# Reading a minibinder's interface with a Bacteroidota cupin

The target is a cupin domain-containing protein from Bacteroidota: MNKPDRIAYLVDKLGMLPHPEGGFYAETFRHEINIQTDSGERNLSTVIYFLLTSENVSKFHRIKSDEHWFWHEGSPLNVHLLNARGHQILRLGPVDNQDCQPQQLVPAKTIFGSSVEESDSYALVSCVVAPGFDFRDFELFSEDELLQEFPNESEIIRRLT

The starting design is a 63-residue minibinder: HHHHNLSPEVRQMIREMIEEVKEMLHDANQMNIDTTDEDEKEVLSELIYMLENLFFELREMLQ

Co-folded model of the target and the binder:
Amino acid sequence: MNKPDRIAYLVDKLGMLPHPEGGFYAETFRHEINIQTDSGERNLSTVIYFLLTSENVSKFHRIKSDEHWFWHEGSPLNVHLLNARGHQILRLGPVDNQDCQPQQLVPAKTIFGSSVEESDSYALVSCVVAPGFDFRDFELFSEDELLQEFPNESEIIRRLT
Amino acid sequence: HHHHNLSPEVRQMIREMIEEVKEMLHDANQMNIDTTDEDEKEVLSELIYMLENLFFELREMLQ
Repeated sequence: MNKPDRIAYLVDKLGMLPHPEGGFYAETFRHEINIQTDSGERNLSTVIYFLLTSENVSKFHRIKSDEHWFWHEGSPLNVHLLNARGHQILRLGPVDNQDCQPQQLVPAKTIFGSSVEESDSYALVSCVVAPGFDFRDFELFSEDELLQEFPNESEIIRRLT
Repeated sequence: HHHHNLSPEVRQMIREMIEEVKEMLHDANQMNIDTTDEDEKEVLSELIYMLENLFFELREMLQ
């Protein structure tokens, strides 16, 4: 199956919707148990499928929960972090690739985005957010906001804003 | 992106709408968990998707 046909198949099979920021997603689980957090009540956890292609990015954003990323298939995916050390990359991908891990953690309150660097390709992953995802926690950033804090990271900032 | 010259009053209205959409998303997600009616789950799922898109459209207006 060529990559465009594989992407279409996965989107259909997994019931995925276009993501406004790029790629496709499907929420597969939202835990009915709620817990109290510093920001109010949240579901205990949420799980999505996420599919990103070489033609789109996941823009820099932040949430208040840990986000675990699990690689399923395709090409490696770069998770880009902006933090006190500048721009860090977590490489998500097949266990047999020594430069990748099939599981990565984005710690709570970290600015992050993602990309697929291999041309004409895709990555299918799962993301687990615990405490569960809520748009009340979700922050997007403009290029100018990020350049003010990270003036030396203009290239990645422009790519992921 | 094409709304760079919005007045402060209009920008504030959009920010208030964003907060309302966030609350609607929270409520809709909770209702979707609570219901056992499959037709109601389908409607709630469609509503959640529409509200998510509205959230990003409103954010785009502020960029």

The binder lays two helices across a site of mixed character. The target offers aromatic side chains at Y25, F135 and F138, a strand running into a loop from L17 to E21, and charged groups at R30, E32, D134 and R136.

Nothing here is measured in a lab: every structure and outcome comes from a computational prediction. Each variant is built from, and compared with, the best design so far, called the incumbent.

## Around the target's F135 and R136

The first variant carries H26Q, in helix 1. Judged against the incumbent, its predicted hold on the target is far looser. The histidine hydrogen-bonds to the target's D134 and R136 and rests against R136, while the glutamine variant cannot be placed reliably. Glutamine can also form hydrogen bonds, so the missing ingredient may be the flat ring.

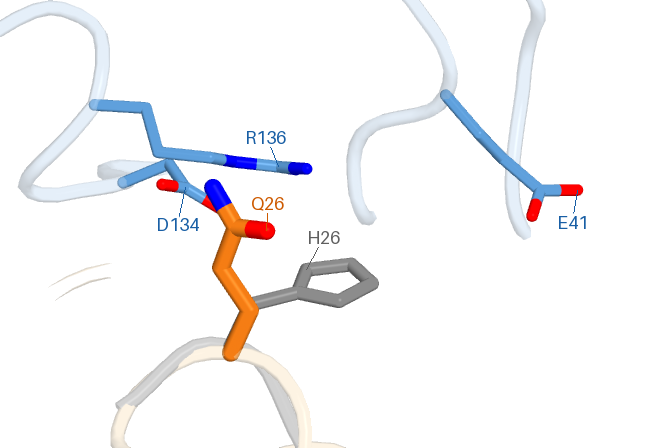
H26Q laid onto the incumbent's pose, with the old side chain in gray, the new one in orange and target residues E41, D134 and R136 in blue. These views use one predicted model apiece and draw its polar contacts as dashes; the text goes by what most predictions agree on, which may be fewer bonds.

What E52D, in helix 2, does to modelled binding is weaken it. The glutamate hydrogen-bonds to the target's Y25 and lies against Y25 and F135. Aspartate keeps the charge but leaves the binding mode uncertain, perhaps because it is one carbon too short to reach.

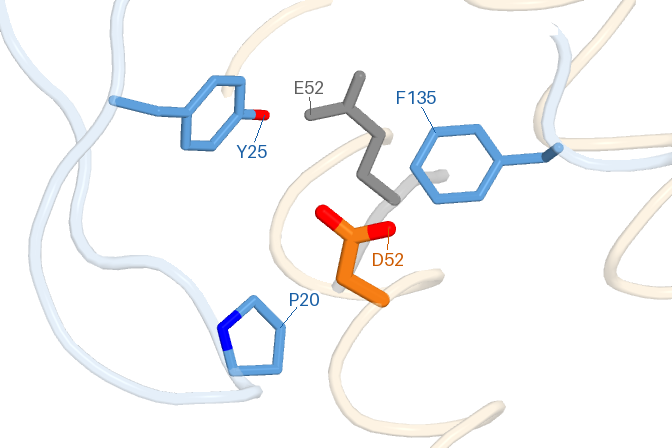
E52D with target residues P20, Y25 and F135.

F55M, one turn along, seems to hurt predicted binding badly. The phenylalanine nestles against the target's F135 and F138, and with methionine no convincing arrangement emerges. A flexible chain is probably a poor stand-in for a ring among other rings.

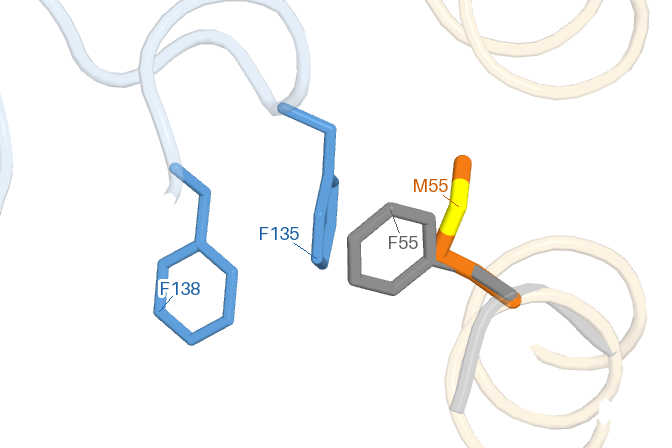
F55M laid onto the incumbent's pose, beside target residues F135 and F138.

## The R30 patch and the target's loops

Next is I33V, in helix 1. Its computed hold is neither firmer nor looser than the incumbent's. Valine still meets the target's R30 and E32, though the binder shifts, losing the hydrogen bond from its N29 to target R30 and the contact between its F56 and target F135. The starting design stays.

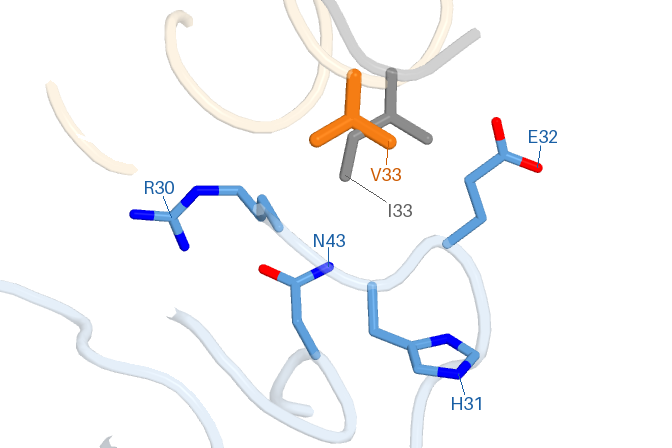
I33V with target residues R30, H31, E32 and N43.

Together, H26D and F56M weaken predicted binding sharply, and the complex has no dependable geometry. The binder's F56 normally fits among the target's H19, P20, E21, F135, F138 and L140. Losing that ring could be costly, as could trading H26 for an acid near target D134, but this pair cannot separate the two.

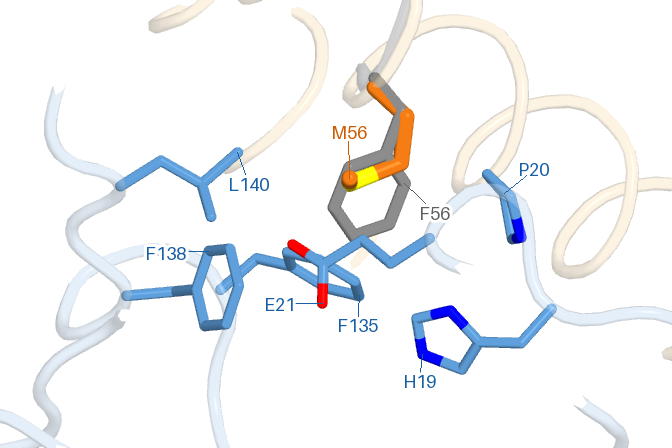
F56M laid onto the incumbent's pose, among target residues H19, P20, E21, F135, F138 and L140.

Pairing I33V with R59A seems to help modelled binding greatly. Valine keeps the contacts with target R30 and E32. In helix 2, the arginine's hydrogen bond to the backbone of target L140 disappears, and alanine only grazes that residue. Since I33V alone makes little difference, the gain likely comes from R59A or the combination, though the contacts do not explain it. Both substitutions carry forward.

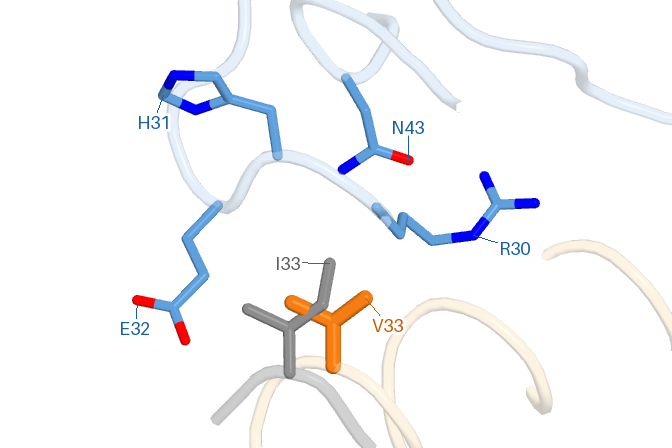
I33V in the paired variant, with target residues R30, H31, E32 and N43.

With N53V, in helix 2, the expected hold is firmer than the new incumbent's. Asparagine hardly reaches the target's P20, whereas valine settles against it. A small nonpolar side chain plausibly suits proline's hydrocarbon ring better than an amide does. N53V joins the incumbent.

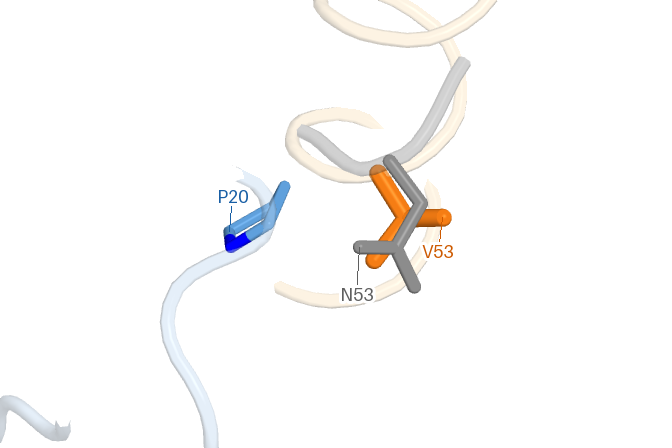
N53V beside target residue P20.

What Y49I does to predicted binding is weaken it severely. This helix 2 tyrosine covers the target's L17, P18 and Y25 and hydrogen-bonds to the P18 backbone. The isoleucine variant has no trustworthy placement, possibly because it lacks both the broad ring and the hydroxyl.

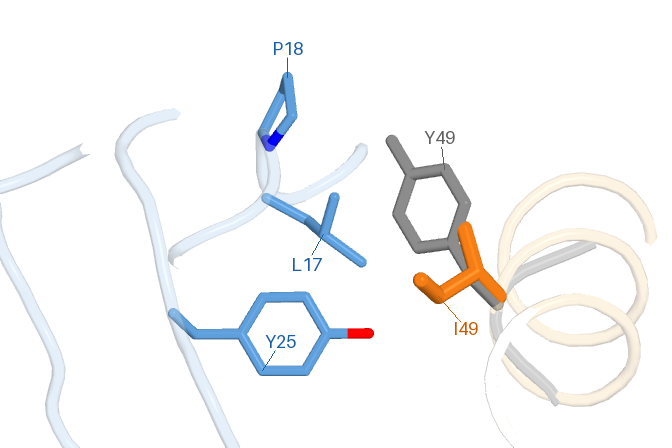
Y49I laid onto the incumbent's pose, with target residues L17, P18 and Y25.

## Helix 1 and its partners across the site

The combination of H26E and E52M seems to do computed binding serious harm. Glutamate hydrogen-bonds to the backbone of target F135, but brings its negative charge close to target D134. Methionine touches the target's H19, P20 and Y25 without replacing the hydrogen bond to Y25. Repulsion, the lost bond or both could be responsible.

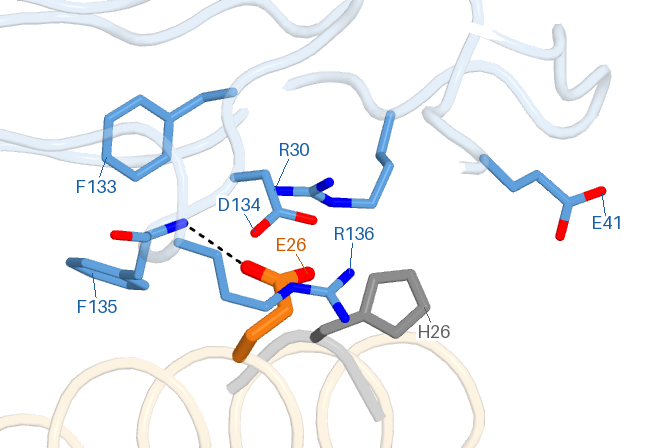
H26E with target residues including D134, F135 and R136.

D34K reverses a charge in helix 1, and its predicted hold is firmer than the incumbent's. Neither side chain makes lasting contact with the target. Elsewhere, the binder's E23 loses its salt bridge to target R136, and its Y49 stops leaning on target P18. These changes do not explain the gain, although longer-range electrostatics might. D34K is kept.

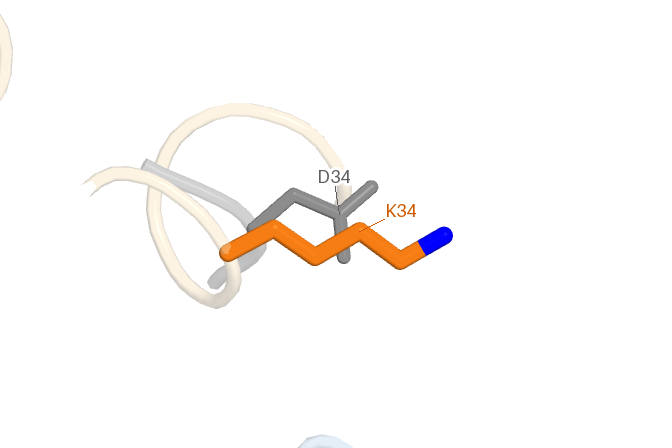
D34K, with no target residue close enough to be drawn.

The joint effect of L25W and F56K is to weaken modelled binding greatly. In helix 1, tryptophan extends leucine's contact with target F135 to F133 and D134. Lysine, however, keeps only target P20 from the phenylalanine's pocket. Other contacts rearrange too, and the binder's Q30 loses a hydrogen bond to target N34. The vacated pocket is a plausible cause, but the bulky tryptophan may contribute.

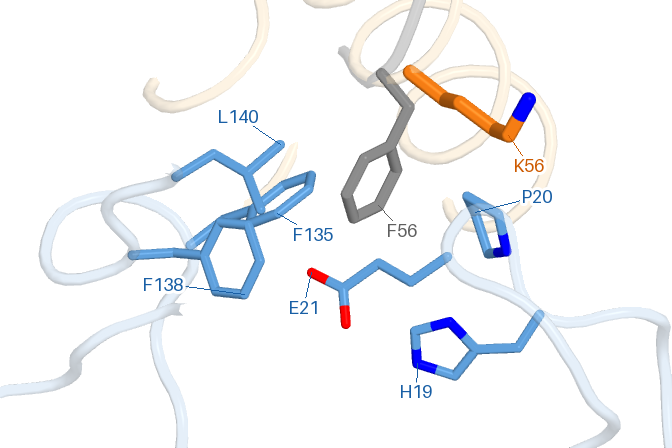
F56K among target residues H19, P20, E21, F135, F138 and L140.

K22Y, earlier in helix 1, looks very damaging to predicted binding. The lysine lies along the target's F135 and R136, and with tyrosine the binder finds no clear seat. A slender, flexible chain may fit where a rigid ring cannot.

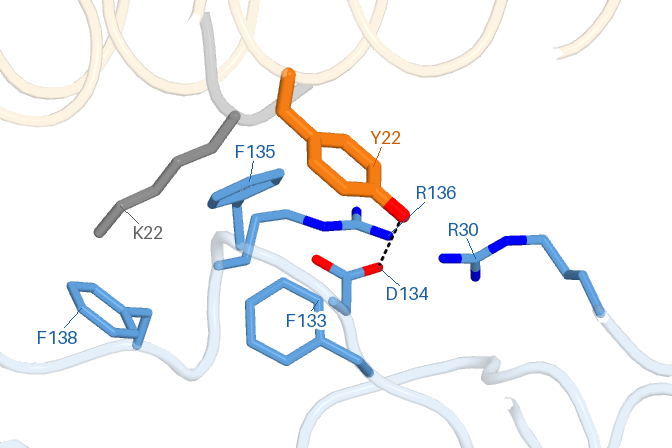
K22Y with target residues including F135, R136 and F138.

Set against the incumbent, V33K has a much looser computed hold. Valine touches both R30 and E32 on the target, while lysine keeps only E32. A positive charge may be unwelcome beside R30, where nonpolar valine and isoleucine both fit.

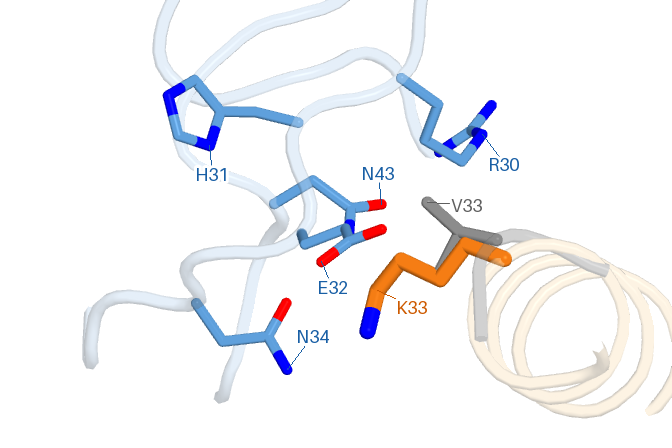
V33K with target residues R30, H31, E32, N34 and N43.

What Q30P does to expected binding is weaken it drastically. In the incumbent, this glutamine hydrogen-bonds to the target's N34 and N43. Proline loses those bonds and, lacking a backbone NH, may also distort helix 1. A new hydrogen bond from the binder's Q63 to the backbone of target S142 does not compensate.

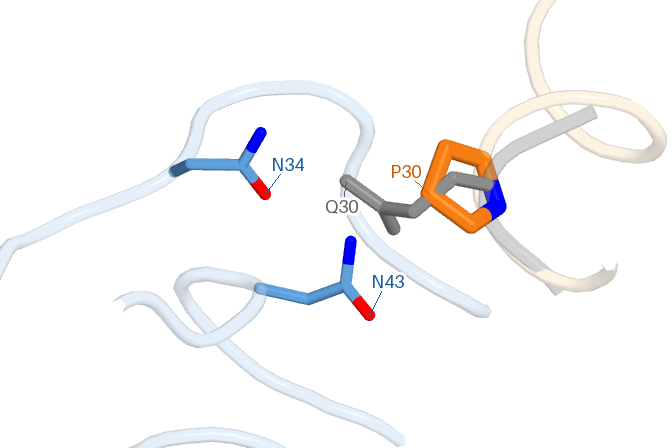
Q30P beside target residues N34 and N43.

## The aromatic patch and its rim

N29Q with F56A seems to hurt predicted binding heavily, and the binder's position becomes uncertain. The original asparagine, in helix 1, touches and hydrogen-bonds to target R30. Lengthening it could spoil that fit, while alanine can hardly fill the space left by F56. Neither substitution is tested alone.

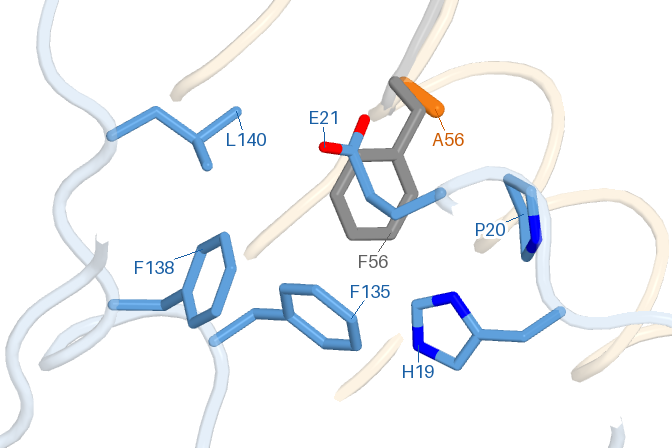
F56A laid onto the incumbent's pose, among target residues H19, P20, E21, F135, F138 and L140.

The variant carrying H1S and F55N has a looser modelled hold than the incumbent. Binder position 1, in the terminal loop, makes no steady contact either way. Asparagine at 55 only brushes target F135 and no longer reaches F138, which makes it the likelier cause. The loss comes despite a hydrogen bond from binder K22 to the target's F138 backbone and a restored salt bridge from binder E23 to target R136.

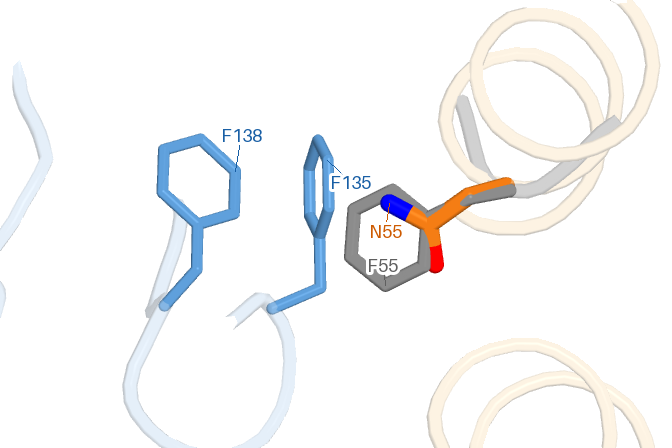
F55N beside target residues F135 and F138.

What F56V does to predicted binding is weaken it greatly. Valine retains target P20 but loses H19, E21, F135, F138 and L140, and a new salt bridge from binder E60 to target K59 does not make up for them. This single substitution suggests that the position needs a side chain large enough to span both target loops.

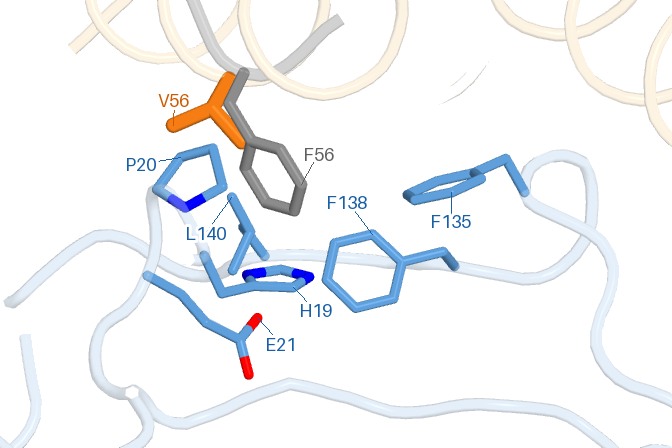
F56V among target residues H19, P20, E21, F135, F138 and L140.

L25I seems not to matter for computed binding. Isoleucine rests on target F135 as leucine does, so either branching pattern appears to supply enough nonpolar surface. The incumbent keeps leucine.

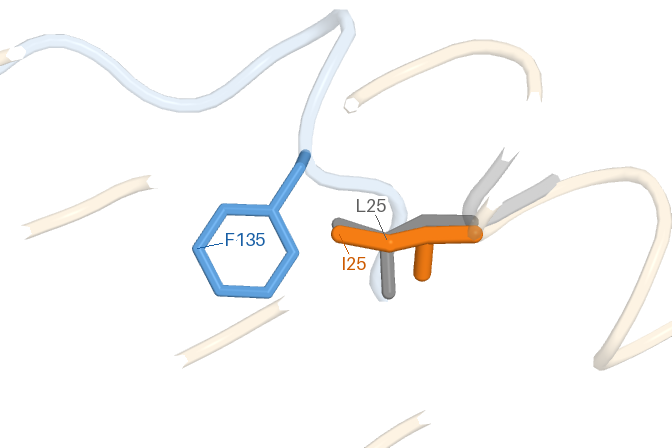
L25I beside target residue F135.

With H26F, the predicted hold is about as firm as the incumbent's. Phenylalanine gives up the hydrogen bond to target R136, but still lies against it and also touches target E41. Given the result with glutamine, a flat ring against the arginine appears to count for more than hydrogen bonding. Histidine stays.

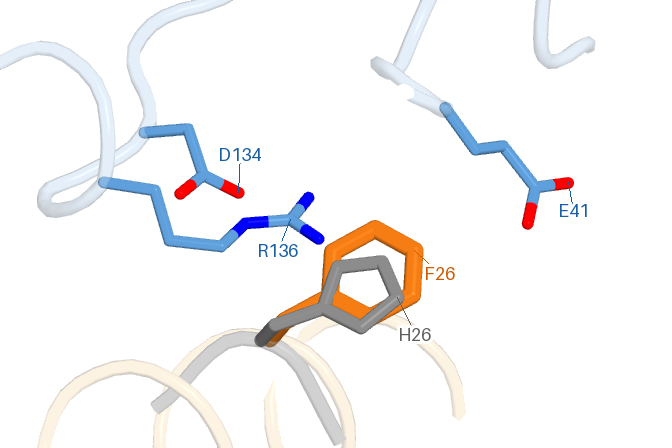
H26F with target residues E41, D134 and R136.

## The whole interface

The best design of the series carries I33V, D34K, N53V and R59A. Its complex is modelled with confidence, and it is predicted to bind far better than the start: HHHHNLSPEVRQMIREMIEEVKEMLHDANQMNVKTTDEDEKEVLSELIYMLEVLFFELAEMLQ

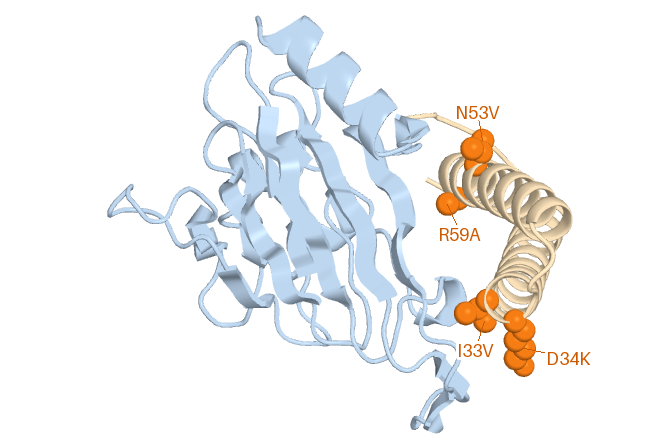
The final complex, with the target in pale blue, the binder in pale orange and the side chains that differ from the start as orange spheres.

On helix 2, the predictions favor an aromatic face: Y49 against the target's L17 and Y25, F55 against its F135 and F138, and F56 spanning the loops around its P20 and L140. Beside them, they prefer a glutamate at 52, long enough to reach target Y25, and a small nonpolar valine at 53 against target P20.

On helix 1, they favor slender K22, leucine or isoleucine at 25, and a flat ring at 26, all facing the target's F135 or R136. The binder's N29 supplies an amide for target R30, its Q30 does the same for target N34 and N43, and position 33 suits a branched nonpolar residue. Lysine at 34 and alanine at 59, the latter tested only with V33, are favored for reasons the contacts leave open.

The predictions argue against stripping the rings from binder positions 26, 49, 55 or 56, shortening E52, or placing tyrosine at 22, proline at 30 or lysine at 33. An acid at 26, close to target D134, also looks risky, though that evidence comes only from paired substitutions.